User: The target is a sigma-70 family RNA polymerase sigma factor from Sanguibacteroides, possibly just one domain.

Target: MLCKIEQEIENLPPQSRNVVKCIYLKGMRYKETAEELNISVATVKTLLVNSLKRMRENTSEIDLEVLLLFIQKSLDRCDRF

Starting minibinder: NKIKYIIIIIIIIVILQLIKKGASKKTIRKAINPAKLILRKLLNEEEAEAAEETLEDVAEEEEEEEEEE

Here is the predicted structure of the unmutated complex.
Amino acid sequence: MLCKIEQEIENLPPQSRNVVKCIYLKGMRYKETAEELNISVATVKTLLVNSLKRMRENTSEIDLEVLLLFIQKSLDRCDRF
Amino acid sequence: NKIKYIIIIIIIIVILQLIKKGASKKTIRKAINPAKLILRKLLNEEEAEAAEETLEDVAEEEEEEEEEE
Repeated sequence: MLCKIEQEIENLPPQSRNVVKCIYLKGMRYKETAEELNISVATVKTLLVNSLKRMRENTSEIDLEVLLLFIQKSLDRCDRF
Repeated sequence: NKIKYIIIIIIIIVILQLIKKGASKKTIRKAINPAKLILRKLLNEEEAEAAEETLEDVAEEEEEEEEEE
């Protein structure tokens, strides 16, 4: 299930893929990503949103439910303390 | 550590799914608040701020009523 999200990132158009990788895999900020890719911050945001919409279209509701359960399980462990 | 960023992506996709299904703005706002809390638990202040900004952009997505008269 989680691997499907990683595959969808690789299937993105090149510009979108670079943005997602810079922000989410490399931990870069929007401004740093915009400078690295020579685009505006607004374009970075647009590419992120469009990429997420594409991934939503390729991900079934069942896959999303499984991923949500995984996240909730992880948060329950962190919730205590 | 990629898992943190995948979780952020999943949270945003869930909000997009609610919008696609025609959830009310109240429902979307109710989902956004817990999502922000989750992001703040997982990320530092700067990373959380960026992710919250993406959530707001997603919440402004057009619905199926794209056509004009």

Advisor: All structures and outcomes here are computed, not measured by experiment.

User: What about serine in place of both binder Tyr5 and Thr54? Tyr5, in helix 1, contacts target Tyr24 and Leu25; Thr54, in helix 3, hydrogen-bonds to target Tyr30.

Advisor: The pair is predicted to be deleterious. With no reliable placement for this variant, contacts cannot explain why.

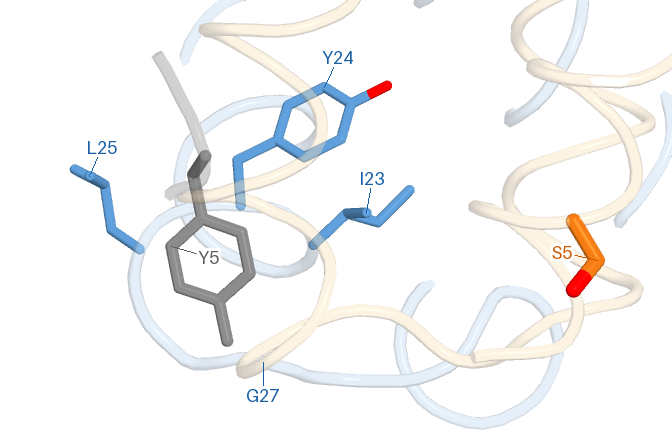
Serine in place of Tyr5, overlaid on the earlier pose near target Tyr24 and Leu25 (old side chain gray, new orange, target blue). In every panel, a dashed line is a polar contact in that particular model; the text goes by what most predictions agree on, which may be fewer bonds.

User: Back on the starting design, what about leucine in place of Ile12, which touches target Leu52?

Advisor: The edit is predicted to be neutral and is not kept. Leucine makes the same contact, as suits an equally hydrophobic isomer.

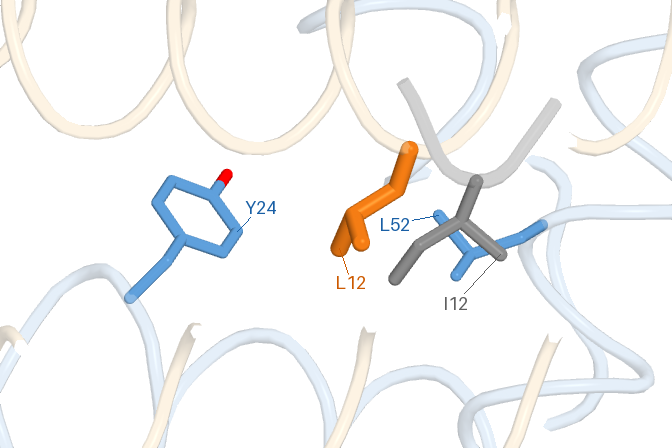
Leucine in place of Ile12, near target Tyr24 and Leu52.

User: And serine in place of Tyr5, with leucine in place of Ile13, which meets target Met55, Arg56 and Leu64?

Advisor: Predicted affinity is about unchanged, so neither stays. Ser5 still touches target Tyr24 and Leu25, suggesting the ring is dispensable here, while Leu13 adds target Leu52.

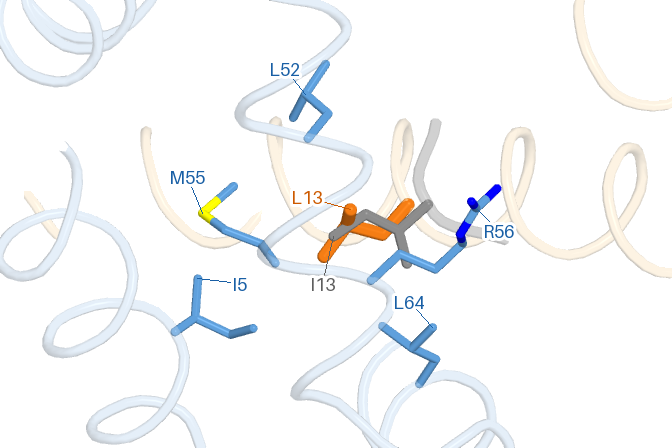
Leucine in place of Ile13, among target Leu52, Met55, Arg56 and Leu64.

User: What about isoleucine in place of Ala23, a loop residue without lasting target contact, and serine in place of Thr54?

Advisor: The modelled interface holds level, and the starting design remains the running best. Ile23 finds no partner. Ser54 touches target Tyr24 and Tyr30, its hydroxyl now bonding to Tyr24.

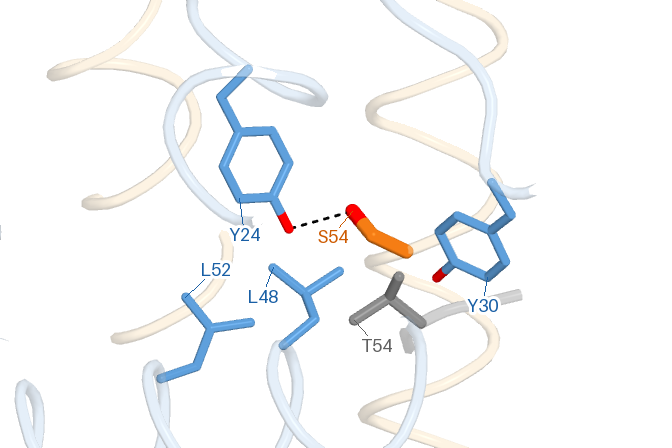
Serine in place of Thr54, near target Tyr24 and Tyr30.

User: And leucine in place of Ile6, which rests against target Leu2, Ile5 and Glu6?

Advisor: This is predicted to be neutral and is dropped. Leucine keeps all three partners, though binder Lys41 loses a salt bridge to target Asp79.

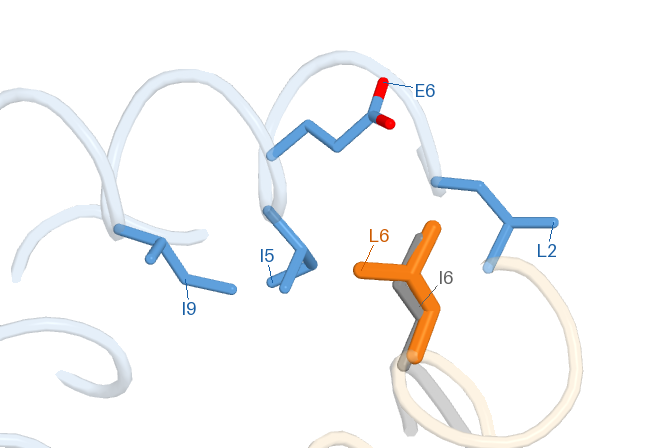
Leucine in place of Ile6 near target Leu2, Ile5 and Glu6, with the old binder overlaid on the new pose.

User: Next come valine in place of Tyr5, tyrosine in place of Ile9 and glycine in place of Ala50. Binder Ile9 contacts target Ile9, Tyr24 and Met55; Ala50 grazes target Tyr30.

Advisor: These are predicted to destabilize the complex and are discarded. No dependable pose emerges. Tyrosine may crowd a hydrophobic site, or glycine may loosen helix 3.

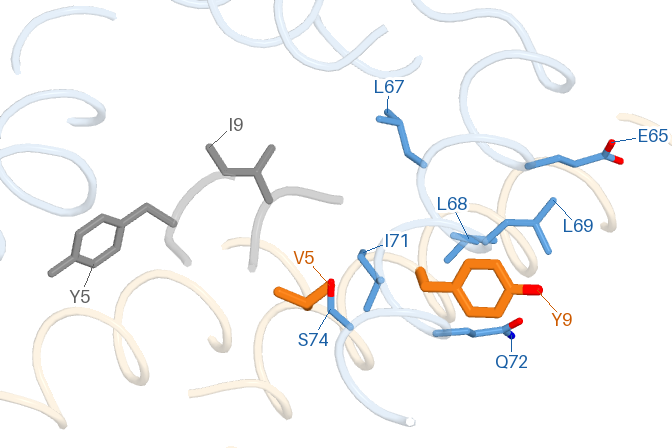
Tyrosine in place of Ile9 and valine in place of Tyr5, overlaid on the earlier pose, with target Leu67, Leu68 and Ile71.

User: What about lysine in place of both Pro34 and Glu46, and glutamine in place of Glu47? Only Glu46 has a steady partner, a salt bridge to target Arg29.

Advisor: A predicted gain makes this the running best. Lys34, in helix 2, touches target Leu75 and pairs with Asp76. Lys46 and Gln47 brush the target around Gly27. The new salt bridge or the removal of a helical proline may help, but no edit is isolated.

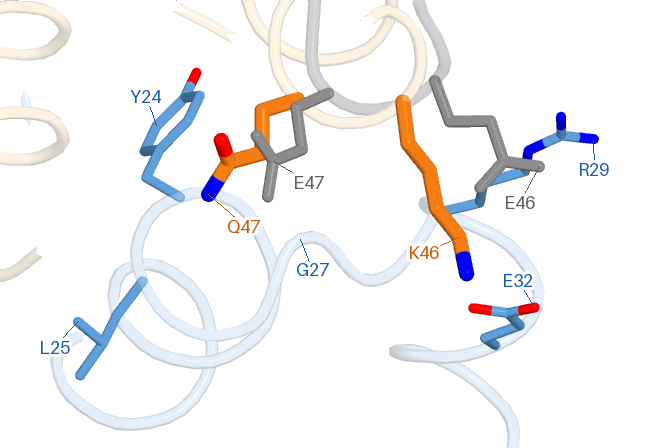
Glutamine in place of Glu47 and lysine in place of Glu46 near target Gly27 and Arg29, with the old binder overlaid on the new pose.

User: Now take glutamate in place of Ile3, leucine in place of both Ile6 and Ile10, and serine in place of Thr54. Ile3 has no steady contact, Ile6 is as before, Ile10 meets target Ile5 and Leu67, and Thr54 now hydrogen-bonds to target Tyr24 and Tyr30.

Advisor: The modelled interface improves, and all four carry forward. Glu3 reaches target Leu2, Leu6 keeps its partners, Leu10 adds target Met1, and Ser54 retains the bond to target Tyr24. Helix 1 may sit more snugly, since binder Ile7 and Ile9 also gain contacts.

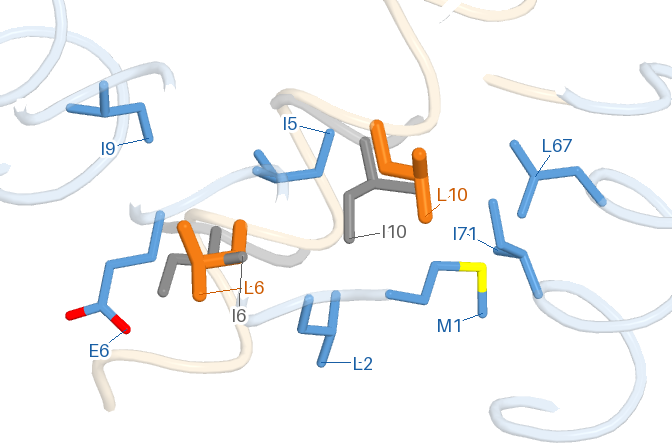
Leucine in place of Ile6 and Ile10, near target Met1, Leu2, Ile5 and Leu67.

User: How about arginine in place of both Ile13 and Leu18, proline in place of Glu53 and glutamate in place of Asp57? Ile13 contacts target Met55 and Arg56, Leu18 nothing steadily, Glu53 target Tyr30, and Asp57 target Tyr30 and Lys45.

Advisor: The predicted loss is large, so none stays. The variant has no trustworthy pose. Proline could break helix 3, and Arg13 would put positive charge beside target Arg56.

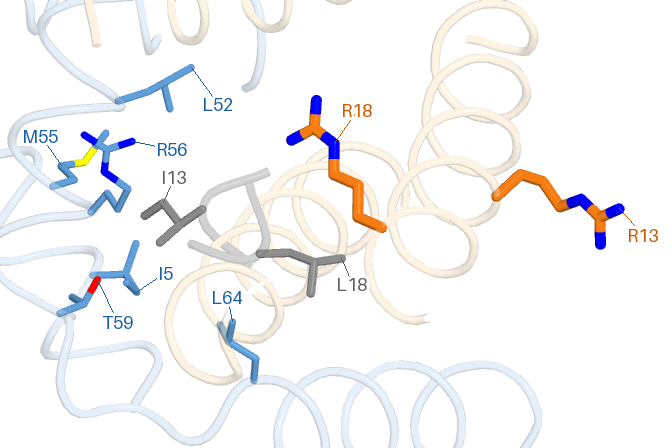
Arginine in place of Ile13 and Leu18, overlaid on the earlier pose near target Met55, Arg56 and Leu64.

User: And valine in place of Glu52, with glutamine in place of Glu69? Neither binder glutamate touches the target steadily.

Advisor: Predicted affinity is higher, and both join the running best. Neither new residue makes steady contact, so the effect seems indirect. Binder Gln17 gains hydrogen bonds to the target backbone at Ser60 and Ile62, while binder Val14 trades target Leu68 for Ile62.

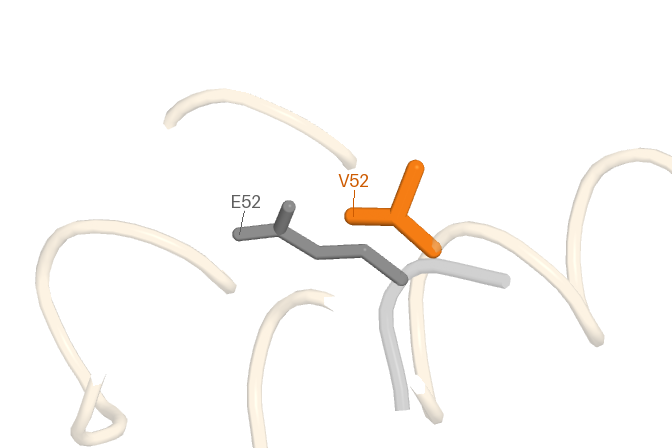
Valine in place of Glu52, with no target residue close enough to draw.

User: What about lysine in place of Leu18, which still lacks a partner?

Advisor: It is predicted to be neutral and is set aside. Lys18 reaches target Leu64, and binder Asp57 pairs with target Lys45, to no evident benefit.

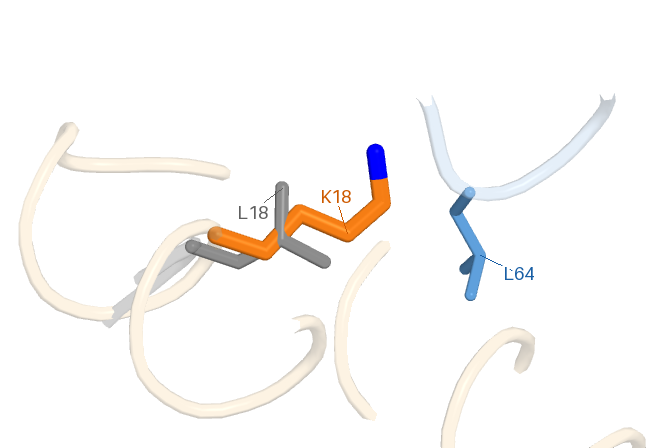
Lysine in place of Leu18, beside target Leu64.

User: Consider leucine in place of Ile12, now against target Tyr24 and Leu52, and valine in place of Ile13, against target Met55 and Arg56.

Advisor: The modelled interface deteriorates, and the pair is dropped. Both keep their partners, leaving the cause unclear, though binder Glu53 loses its salt bridge to target Arg29.

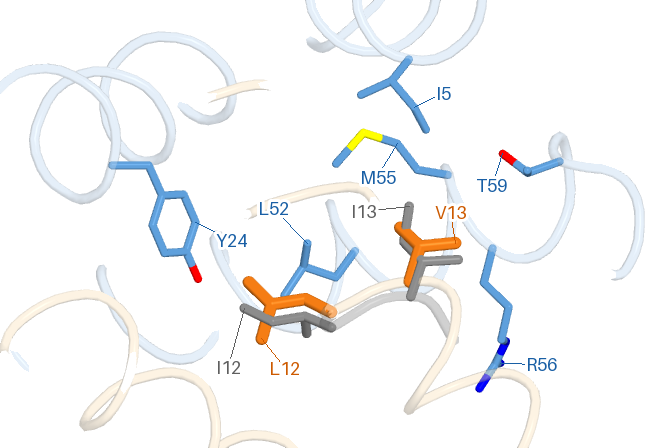
Leucine in place of Ile12 and valine in place of Ile13, near target Tyr24, Leu52, Met55 and Arg56.

User: What about isoleucine in place of both Leu6 and Leu10, leucine in place of Ile13, and proline in place of Lys34? The helix 1 residues have the partners already described; Lys34 now touches target Leu68.

Advisor: The set is predicted to be deleterious and is not kept. Ile6 holds its contacts and Leu13 adds target Leu52, but Ile10 loses target Met1, and Pro34 only skims target Leu75. Undoing three earlier edits may forfeit their packing.

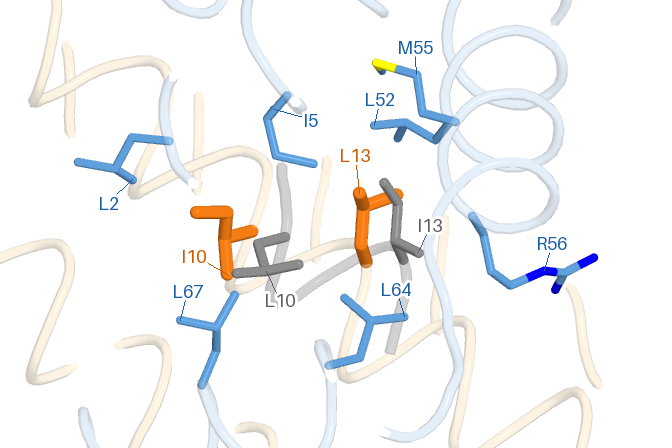
Leucine in place of Ile13 and isoleucine in place of Leu10, near target Ile5, Met55 and Leu67.

User: And threonine in place of Ile7, histidine in place of Lys34 and leucine in place of Lys46? Ile7 contacts target Leu2 and Ile71, Lys34 target Leu68, and Lys46 grazes target Lys26, Gly27 and Glu32.

Advisor: They are predicted to destabilize the complex greatly and are discarded. No credible pose results. A hydroxyl between hydrophobic partners at position 7 is one suspect, and losing two lysines is another.

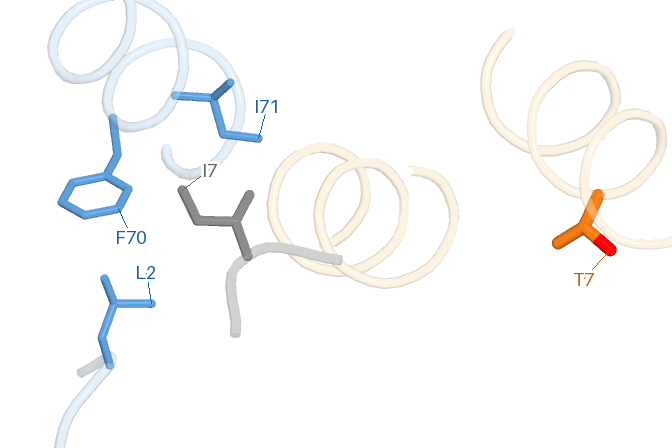
Threonine in place of Ile7, overlaid on the earlier pose near target Leu2, Phe70 and Ile71.

User: Next are valine in place of Ile9, tryptophan in place of Glu49, methionine in place of Ser54 and isoleucine in place of Val58. On the target, binder Ile9 meets Ile5, Ile9, Tyr24 and Met55; Glu49 brushes Arg29; Ser54 bonds to Tyr24; and Val58 touches Leu52.

Advisor: Predicted affinity is lower, so the running best stands. Val9 keeps its partners, but Trp49 and Ile58 have none. Met54 gives up the hydrogen bond for target Leu48, Val49 and Leu52. Helix 3 may be displaced, since it loses salt bridges to target Arg29 and Arg56.

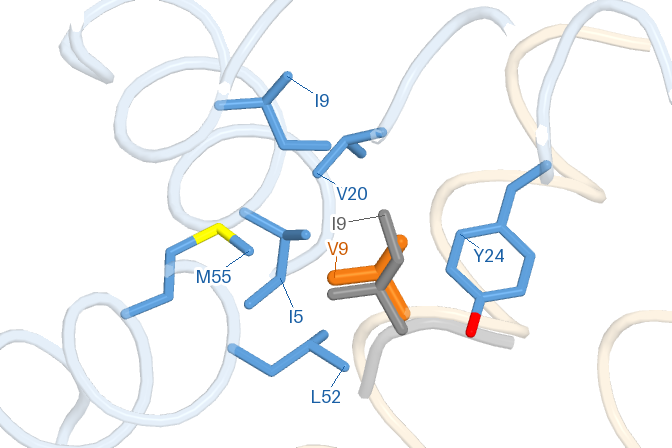
Valine in place of Ile9, among target Ile5, Ile9, Tyr24 and Met55.

User: What about methionine in place of Ile38, which contacts target Leu68 and Ile71, and tyrosine in place of Ser54, beside target Tyr24 and Tyr30?

Advisor: This brings a predicted loss, and neither stays. Met38 adds target Leu75, but Tyr54 touches only target Leu52, and helix 3 loses its salt bridge to target Arg29 and hydrogen bond to Tyr30. As with methionine, position 54 seems ill suited to bulk.

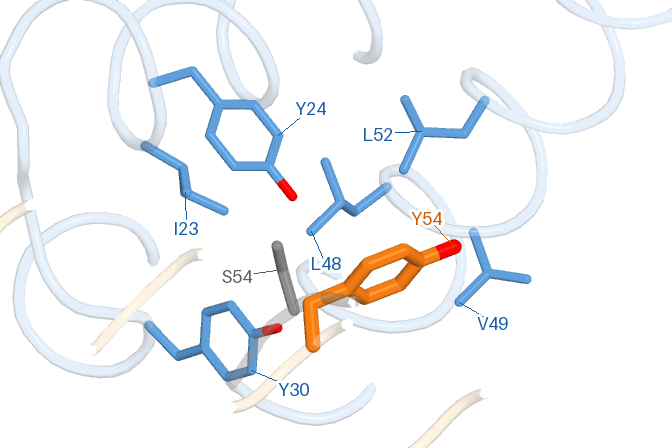
Tyrosine in place of Ser54, near target Tyr24, Tyr30 and Leu52.

User: And alanine in place of Ile8, valine in place of Ile13 and lysine in place of Leu18? Ile8 touches target Tyr24, Ile13 target Met55 and Arg56, and Leu18 nothing steadily.

Advisor: The trio is predicted to be beneficial and becomes the running best. Ala8 leaves the interface, Val13 keeps its partners, and Lys18 meets target Leu64. Binder Ile11 and Ile15 gain target Leu68 and Leu64, respectively. Trimming side chains may let helix 1 resettle, though valine's earlier showing suggests context matters.

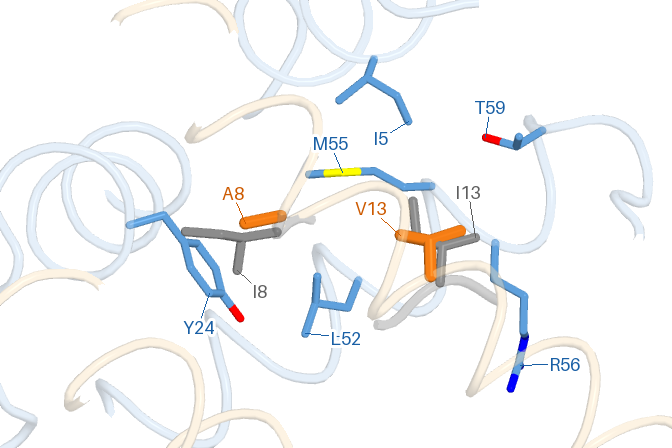
Valine in place of Ile13 and alanine in place of Ile8, near target Tyr24, Met55 and Arg56.

User: What about asparagine in place of Lys2, which grazes target Glu6?

Advisor: It is predicted to stabilize the complex and is kept. Asn2 only brushes target Leu25, which explains little. Elsewhere, binder Gln47 gains a hydrogen bond to the backbone of target Tyr24, while binder Ile12 loses target Leu52.

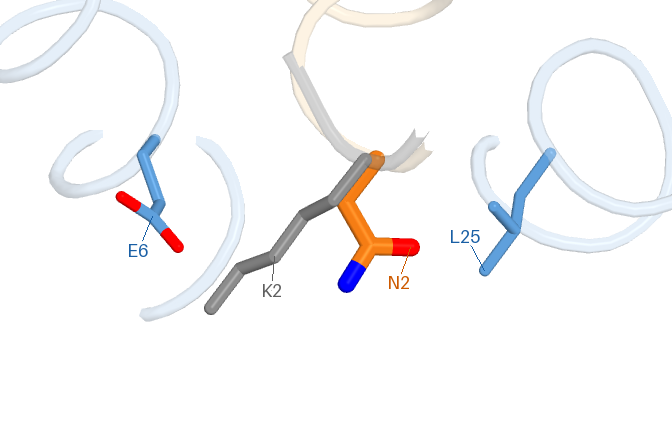
Asparagine in place of Lys2, near target Glu6 and Leu25.

User: And histidine in place of Val13, which sits against target Met55 and Arg56?

Advisor: The modelled interface deteriorates sharply, and valine stays. His13 hydrogen-bonds to the backbone of target Arg56 but loses Met55, while binder Ile11, Ile15 and Gln17 each lose a contact. A polar ring probably fits poorly where aliphatic side chains can nestle.

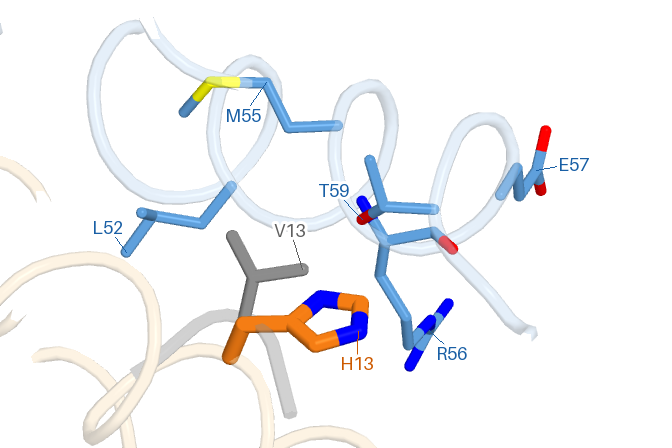
Histidine in place of Val13, near target Met55 and Arg56.

User: Which design is best overall, and what does this target want?

Advisor: The variant that introduces Asn2 is best, with a confidently modelled interface and far higher predicted affinity than the start.

Final minibinder: NNEKYLIAILIIVVILQKIKKGASKKTIRKAINKAKLILRKLLNEKQAEAAVESLEDVAEEEEEEEEEQ

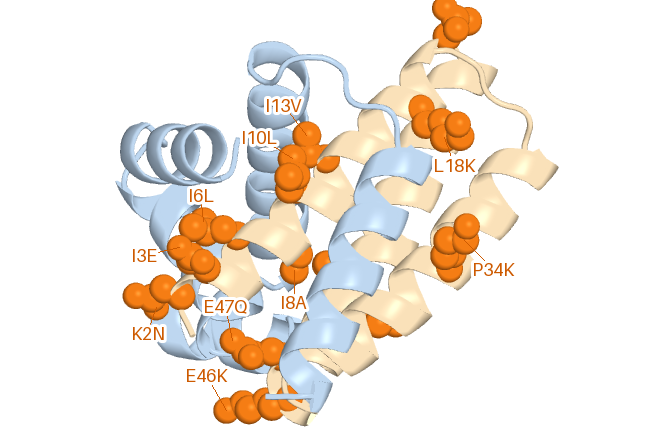
The final complex, with the target pale blue, the binder pale orange and side chains that differ from the start as orange spheres.

The predictions favor an aliphatic face on helix 1. Binder Ile7, Ile9, Leu10, Ile11, Val13, Val14 and Leu16 together cover target Leu2, Ile5, Tyr24, Leu52, Met55, Leu64, Leu67, Leu68 and Ile71. Further along, binder Gln17 hydrogen-bonds to the backbone of the target loop at Thr59, Ser60 and Ile62.

Around that core, they favor polar partners: binder Lys21 and Lys34 for target Glu61 and Glu65, binder Gln47 and a small hydroxyl at 54 for target Tyr24, and acids at binder 53, 57, 62 and 65 for target Arg29, Lys45, Arg56 and Lys53, respectively.

The clearest edit to avoid is histidine at binder position 13. The predictions also disfavor arginine there, bulk at 54, threonine at 7, tyrosine at 9 and proline at 34 or 53, though each of these appears only alongside other edits.